Substitutions in a minibinder against a Desulfobacteraceae STAS/SEC14 domain protein

The starting design was a 93-residue helical minibinder that lay with its second and third helices against a STAS/SEC14 domain-containing protein from a Desulfobacteraceae bacterium. All structures and binding effects described here were computed rather than measured, and may be mistaken.

Target sequence: MPILFTVNKDKGYFIARYVGTITEEDVLRENALFLSSGEWHPGLNALIDLREADLSAAQNSVIKRVAQYFETVLRANHANSVKTAIYAPADFPYAIARIYEVMTEQSPQTVQVYREISEAKTWLEDHLESPE

Starting binder sequence: NDDLFAIVSRYLRELLAAIRELERRSRGASEDDAFRVVAPFLDRADEILEELRAALRSRGYSTAAVRALRRLAHFAVLEALEEHQRRRERARQ

Structure prediction before any mutation:
């Protein structure tokens, strides 16, 4: 399975670790299964771990469709303020993640991209409201 | 305030440079080339905006302009990426 999901209910987020060659179909299928699994609820934040992901198939249109999919899911579940941390230590996955961030500006998620996983986890575990 | 003006001017210059570079690359470049422009720009833009946040805070001003300028950059990048995609589609005709 190209995406491995782990739920940390005590810390209020799940981890989705992307491994190997990732296609649009993999993203949509695997996330749809997780979102319907009973382990997800709209109050969970997300840590997207791209350390072993091959995103060479990414295109602007693919990133846009993925962003729209998650916006639709979040709005349908009445999510307001989901934090999505993307851990991307390698340059190309980092660039893709920053594009995703741009495409989610009006979505009910706040995306931040990190090259260090400890910073991503610190942000997700910060329960104080940010005054942005 | 000369400091605030200088920071905002540097931010706008970075934004315009990124938009011009995206336009240049759209004339035959792959989407990989466009992605190579956007991520470094967003990193530099975030650094400048943190400098602006600190300068505003030290003067007792609201930092609302930081969020507004960040949204401007995101909107401008999104429009430029969509234009890049449209130009690539025409070139494939």
């Amino acid at each position: 399975m190209p995406i491995l999901f782990t739920v940390n209910k005590d810390k209020g987020y799940f981890i989705a670790r992307y491994v190997g060659t990732i296609t649009e179909e993999d993203v949509l299928r695997e996330n749809a299964l997780f979102l319907s699994s009973g382990e997800w609820h709209p109050g969970l934040n997300a840590l997207i771990d791209l350390r072993e992901a091959d995103l060479s198939a990414a295109q602007n249109s693919v990133i846009k469709r993925v962003a729209q999919y998650f916006e639709t899911v979040l709005r349908a579940n009445h999510a307001n303020s989901v934090k999505t941390a993307i851990y991307a230590p390698a340059d190309f996955p980092y660039a893709i993640a920053r594009i995703y961030e741009v495409m989610t500006e009006q979505s009910p998620q706040t995306v931040q991209v990190y090259r260090e996983i400890s910073e991503a986890k610190t942000w997700l575990e910060d329960h104080l409201e940010s005054p942005e | 305030n000369d400091d605030l003006f200088a920071i905002v001017s540097r931010y706008l210059r970075e934004l315009l440079a990124a938009i011009r570079e995206l336009e240049r690359r759209s004339r035959g470049a792959s989407e990989d080339d466009a992605f190579r422009v956007v991520a470094p720009f967003l990193d530099r833009a975030d650094e400048i905006l943190e400098e602006l946040r600190a300068a505003l805070r030290s003067r007792g001003y609201s930092t609302a302009a930081v969020r507004a300028l960040r949204r401007l950059a995101h909107f401008a990048v999104l429009e430029a990426l969509e234009e890049h995609q449209r130009r690539r589609e025409r070139a494939r005709q």

On binder helix 2, F35 sat among target Q59, N60, I63, F92, I96 and I99. Binder A39 lay against target Y94 and A95, while binder L42, D43 and D46 met target R98. On helix 3, binder H74, V77 and L81 covered target E101, V102 and I99, with salt bridges nearby. Each variant was made from the working design, the best binder up to that point, and compared with it.

Y11→H + H74→Y registered as a large upgrade to predicted binding and became the working design. Position 11, in helix 1, had no steady target contact before or after. Binder H74 had hydrogen-bonded to target E105, whereas Y74 bonded to target E101 and lay against V102 and E105. Binder F35 also reached target A58 and binder L78 reached V102, although binder R70 lost its salt bridge to E101. Tyrosine plausibly suited this mixed surface by offering a broad ring and a hydroxyl, but its effect was not isolated.

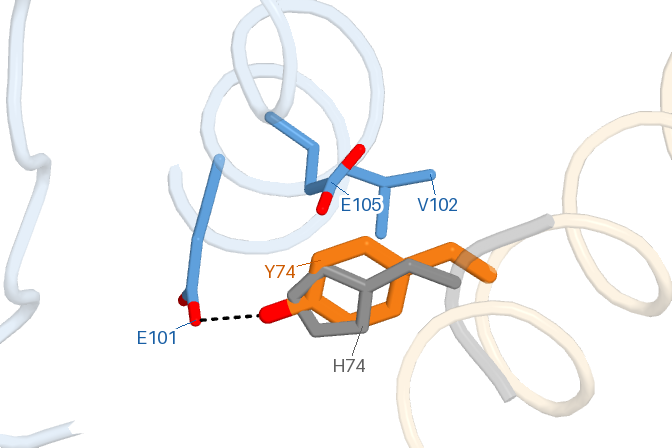
H74→Y beside target E101, V102 and E105, with the old side chain in gray, the new one in orange and target residues in blue. The close-ups each come from a single predicted structure, whose polar contacts are dashed; the description keeps to bonds found in a majority of the models.

D46→N + R53→Y + R70→Q was expected to lower affinity sharply, and no reliable bound structure emerged. Binder D46 and R53 had formed salt bridges with target R98 and E132, respectively, and binder R70 had touched E132. All three charges were removed together, so the loss could not be assigned to one.

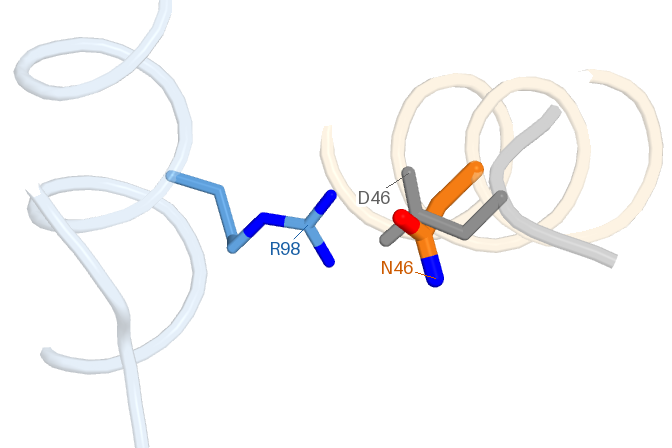
D46→N near target R98, with the variant overlaid on the earlier pose.

Carrying A39→G, the modelled complex appeared far less stable than that of the working design, and the binder could not be placed with confidence. Its alanine methyl had rested on target Y94 and A95. Glycine removes that group and favors a helix less, and either effect may have contributed.

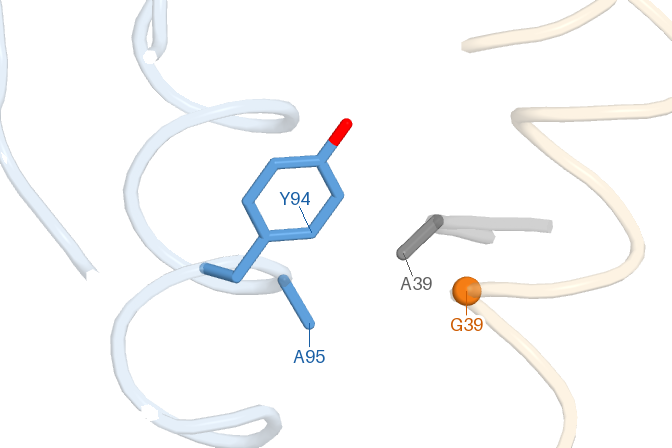
A39→G beside target Y94 and A95.

L42→E greatly weakened the predicted interaction, leaving no dependable binding geometry. The leucine, on helix 2, had lain against target R98 and V102. Although glutamate can pair with arginine, this site apparently needed a nonpolar group against the valine and the arginine's hydrocarbon stem.

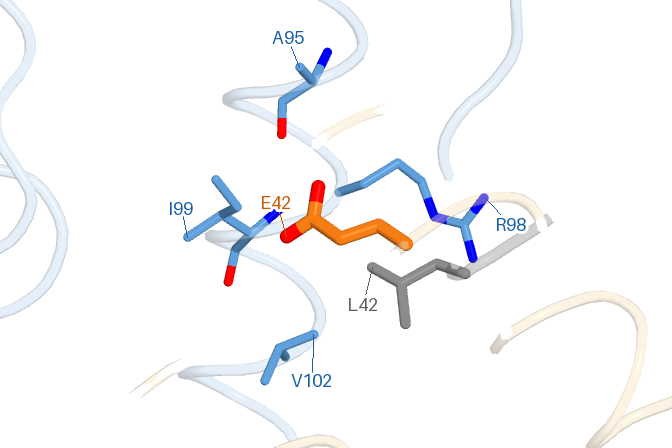
L42→E near target A95, R98, I99 and V102, with the variant overlaid on the earlier pose.

According to the structural model, L42→S + R71→E decreased binding markedly, again without a credible pose. Serine offered little to replace the leucine's contact with target R98 and V102, consistent with a nonpolar requirement there. Reversing the charge of binder R71 would also have turned its salt bridge with target E105 into a repulsion.

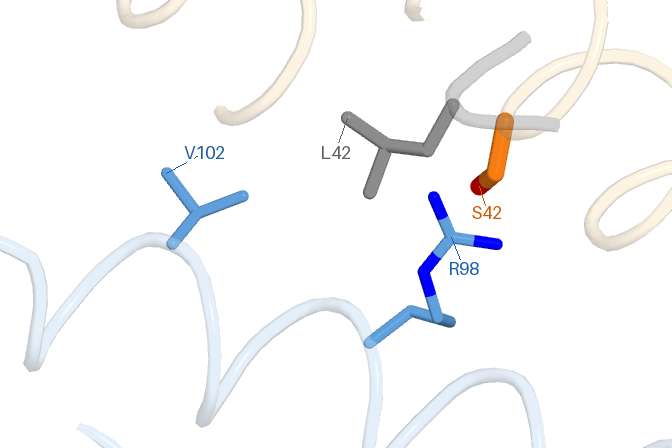
L42→S beside target R98 and V102.

Carrying A6→R + R36→L + E79→V, the binder formed a stronger predicted interaction, and this variant became the working design. Positions 6 and 79 had no steady target contact in either form. On helix 2, R36 had touched target F92, and L36 touched both F92 and D91. Leucine's fit against the aromatic ring was a likely contributor, though it was not tested alone.

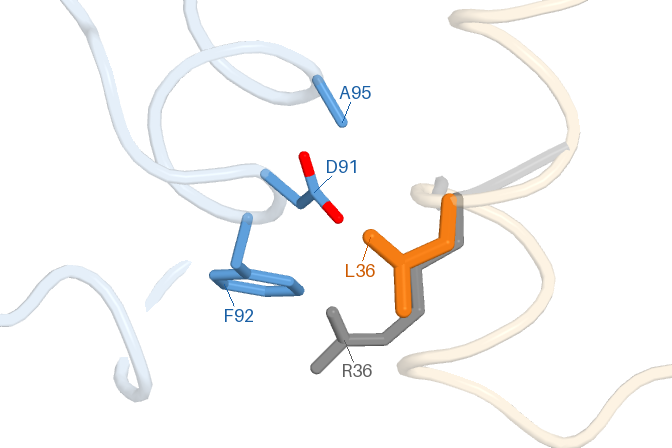
R36→L beside target D91, F92 and A95.

L36→V + D46→E + R67→A amounted to a large downgrade to predicted binding, with no well-defined complex. Valine shortened the side chain facing target D91 and F92, and glutamate lengthened the one paired with target R98. Binder R67 had by then no steady contact. Reach may have mattered even where chemical character was conserved.

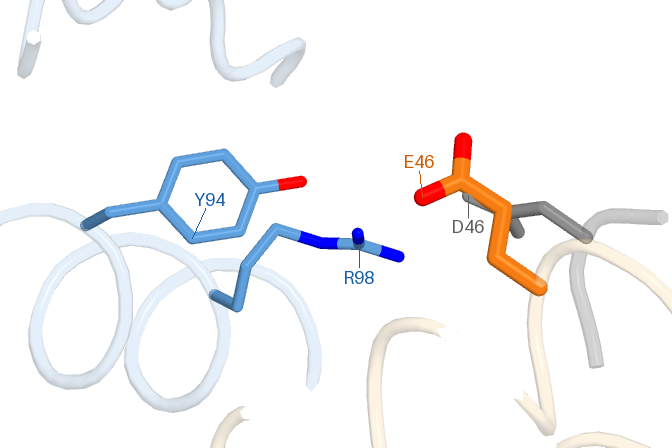
D46→E near target Y94 and R98, with the variant overlaid on the earlier pose.

D32→A + R70→H was expected to reduce affinity substantially. Binder D32 had rested against target F92, which alanine only grazed. Binder R70, then salt-bridged to target E132, gave way to a histidine without a steady partner. The bridge from binder R71 to target E105 and the contact of binder L78 with target M103 also disappeared, suggesting a wider loosening of helix 3.

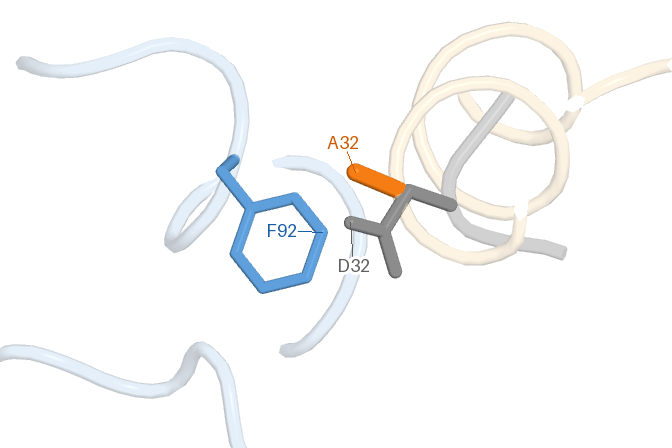
D32→A beside target F92.

With A39→G, now made on the updated working design, the modelled complex appeared much less stable. The binder shifted, and G39 held neither target Y94 nor A95. Binder F35, L42 and R71 lost contact with target I63, V102 and E105, respectively. The methyl group thus seemed to help seat the whole interface.

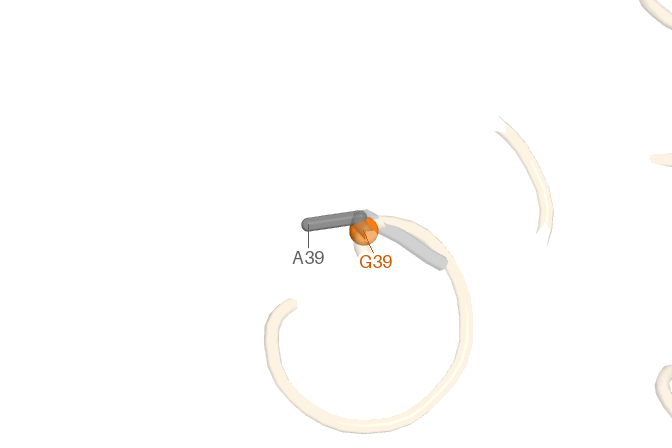
A39→G with the old binder overlaid on the new pose and no target residue close enough to draw.

S62→P left the predicted interaction essentially unchanged and was not kept. This binder loop position had no steady target contact with either residue, and the loop apparently tolerated proline's restricted backbone.

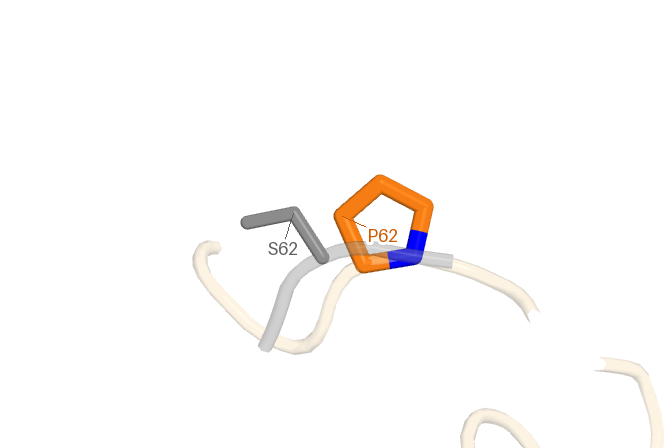
S62→P, with no target residue close enough to draw.

In the structural model, H84→N increased binding, and it was carried into the working design. Neither residue at this helix 3 position touched the target steadily. Binder E31 regained its contact with target Q59 and its hydrogen bond to the N60 backbone, both present at the start but since lapsed. The contacts did not explain how the substitution produced this effect.

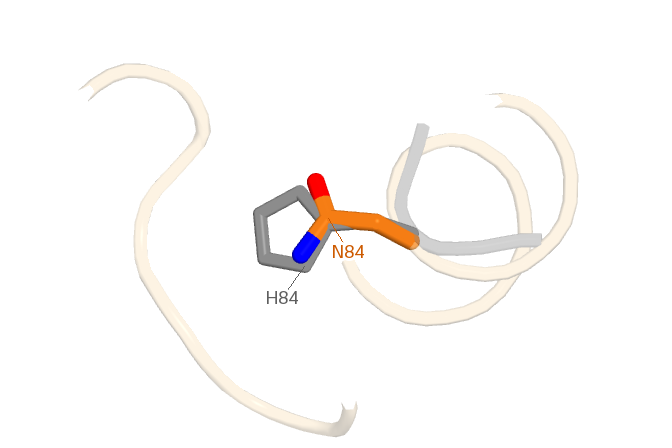
H84→N, with no target residue close enough to draw.

With F35→V + D43→E + Y74→L, the binder formed a far weaker predicted interaction. V35 kept target F92, I96 and I99 and added A95, but no longer reached A58, Q59, N60 or I63. Binder D43 had hydrogen-bonded to target Y94 and paired with R98, whereas E43 merely brushed them. Binder L74 could not keep the hydrogen bond to target E101. New salt bridges from binder R70 to target E101 and E105 evidently did not compensate, and binder E31 and E82 lost their links to target Q59 and K64.

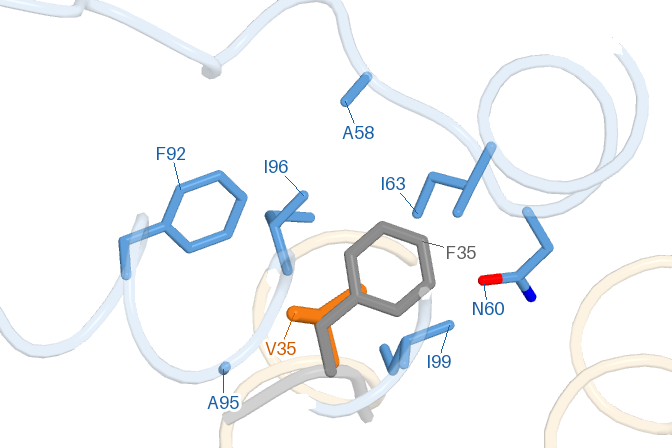
F35→V among target A58, N60, I63, F92, A95, I96 and I99.

V38→F + V77→L + L81→F represented a large downgrade to computed binding and yielded no trustworthy pose. Binder V38 and L81 had both touched target I99, and binder V77 had touched V102. All three replacements were nonpolar but larger, so crowding of an already filled patch was a reasonable inference.

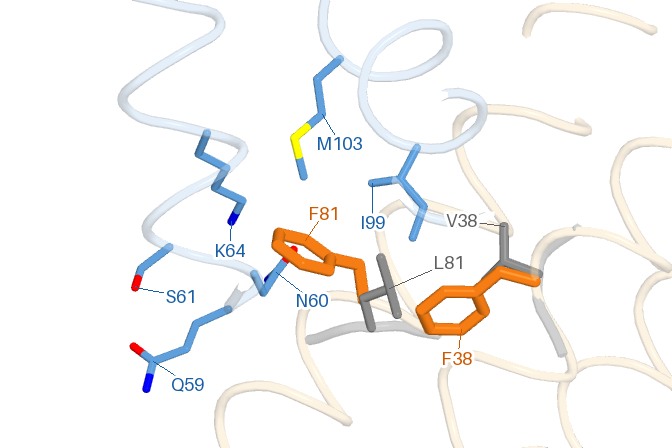
L81→F and V38→F near target Q59, N60, S61, K64, I99 and M103, with the variant overlaid on the earlier pose.

A39→V + V77→M was predicted to lower affinity considerably. Binder V39 still met target Y94 and A95, and binder M77 reached target I99 as well as V102. However, binder E31 lost target Q59 and N60, and binder D32 lost target F92. The added bulk may have lifted the start of helix 2 away from the target.

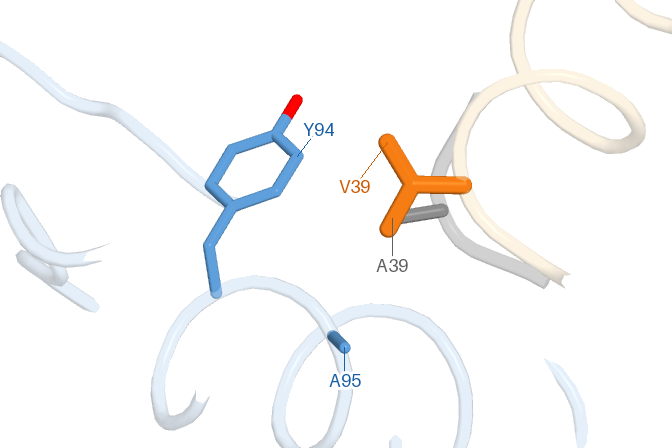
A39→V beside target Y94 and A95.

Carrying V77→Y, the predicted complex appeared far less stable and had no consistent orientation. The valine had fitted against target V102, where there was probably too little room for a tyrosine ring. This single substitution agreed with the earlier variants that enlarged the same position.

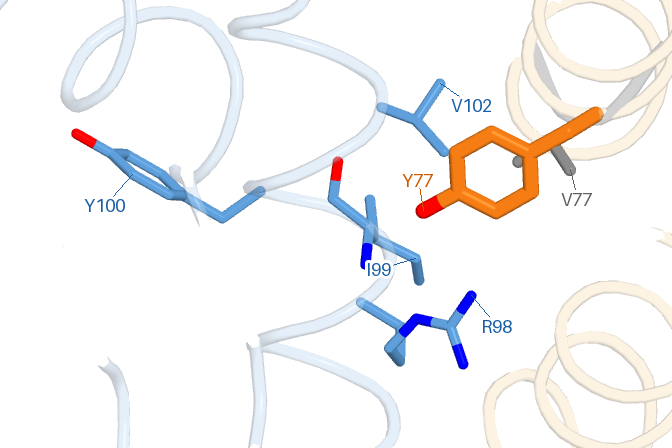
V77→Y near target R98, I99, Y100 and V102, with the variant overlaid on the earlier pose.

F35→N + Y74→V + E82→A severely weakened the modelled interaction, and no convincing complex formed. Asparagine put a small amide into the largely nonpolar site around target I63, F92, I96 and I99. Valine lacked the hydroxyl that had bonded to target E101, and alanine could not pair with target K64. These effects were not separable.

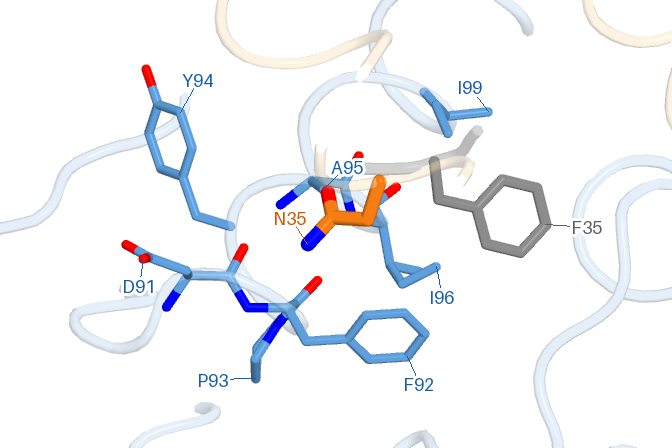
F35→N near target D91, F92, P93, Y94, A95, I96 and I99, with the variant overlaid on the earlier pose.

According to the model, F35→E + L36→Q decreased binding greatly, leaving the binder's placement unresolved. Both nonpolar side chains on target F92 became polar, and burying a glutamate among the target's isoleucines would probably be costly.

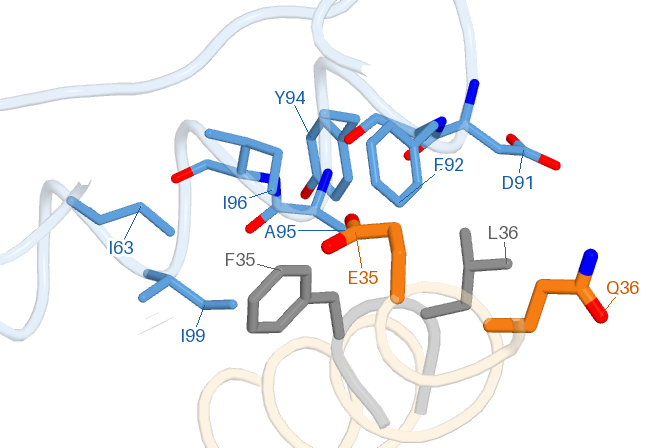
F35→E + L36→Q near target I63, D91, F92, Y94, A95, I96 and I99, with the variant overlaid on the earlier pose.

Carrying E82→M, the binder formed a predicted interaction that roughly matched that of the working design, and the substitution was not kept. The salt bridge from helix 3 to target K64 was lost, and methionine found no steady partner. That bridge therefore seemed to contribute little.

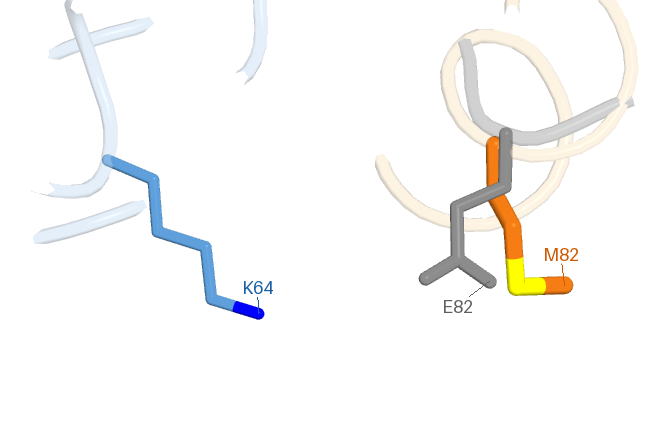
E82→M beside target K64.

The best design overall carried A6→R + Y11→H + R36→L + H74→Y + E79→V + H84→N. It was predicted to bind far better than the starting design, through a confidently modelled interface.

Final binder sequence: NDDLFRIVSRHLRELLAAIRELERRSRGASEDDAFLVVAPFLDRADEILEELRAALRSRGYSTAAVRALRRLAYFAVLVALEENQRRRERARQ

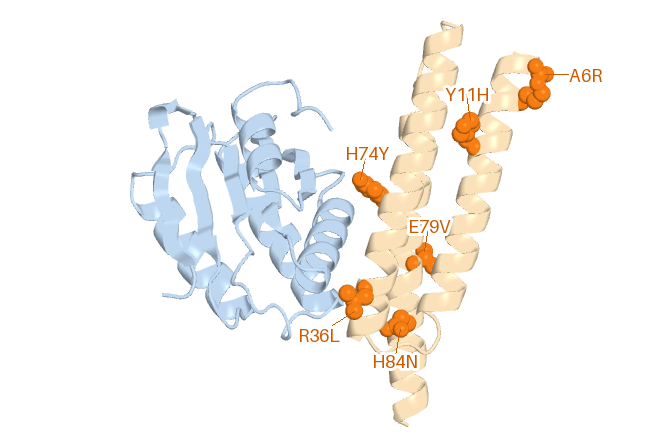
The final complex, with the target in pale blue, the binder in pale orange and side chains that differ from the start as orange spheres.

For this target, the predictions favor a closely fitted nonpolar core. They support a large aromatic residue at binder position 35 among target I63, F92, I96 and I99, leucine at 36 on target F92, and tyrosine at 74 across target E101, V102 and E105, although these were only varied alongside other substitutions. Single substitutions support alanine at 39 against target Y94 and A95, leucine at 42 against target R98 and V102, and a compact valine at 77. Asparagine at 84 is also favored, without a direct contact. Around the core, the predictions favor retaining binder D43 and D46 opposite target R98 and binder R71 opposite target E105, while the bridge to target K64 appears dispensable. They disfavor glycine at 39, polar or charged residues at 35 and 42, and extra bulk against target I99 and V102.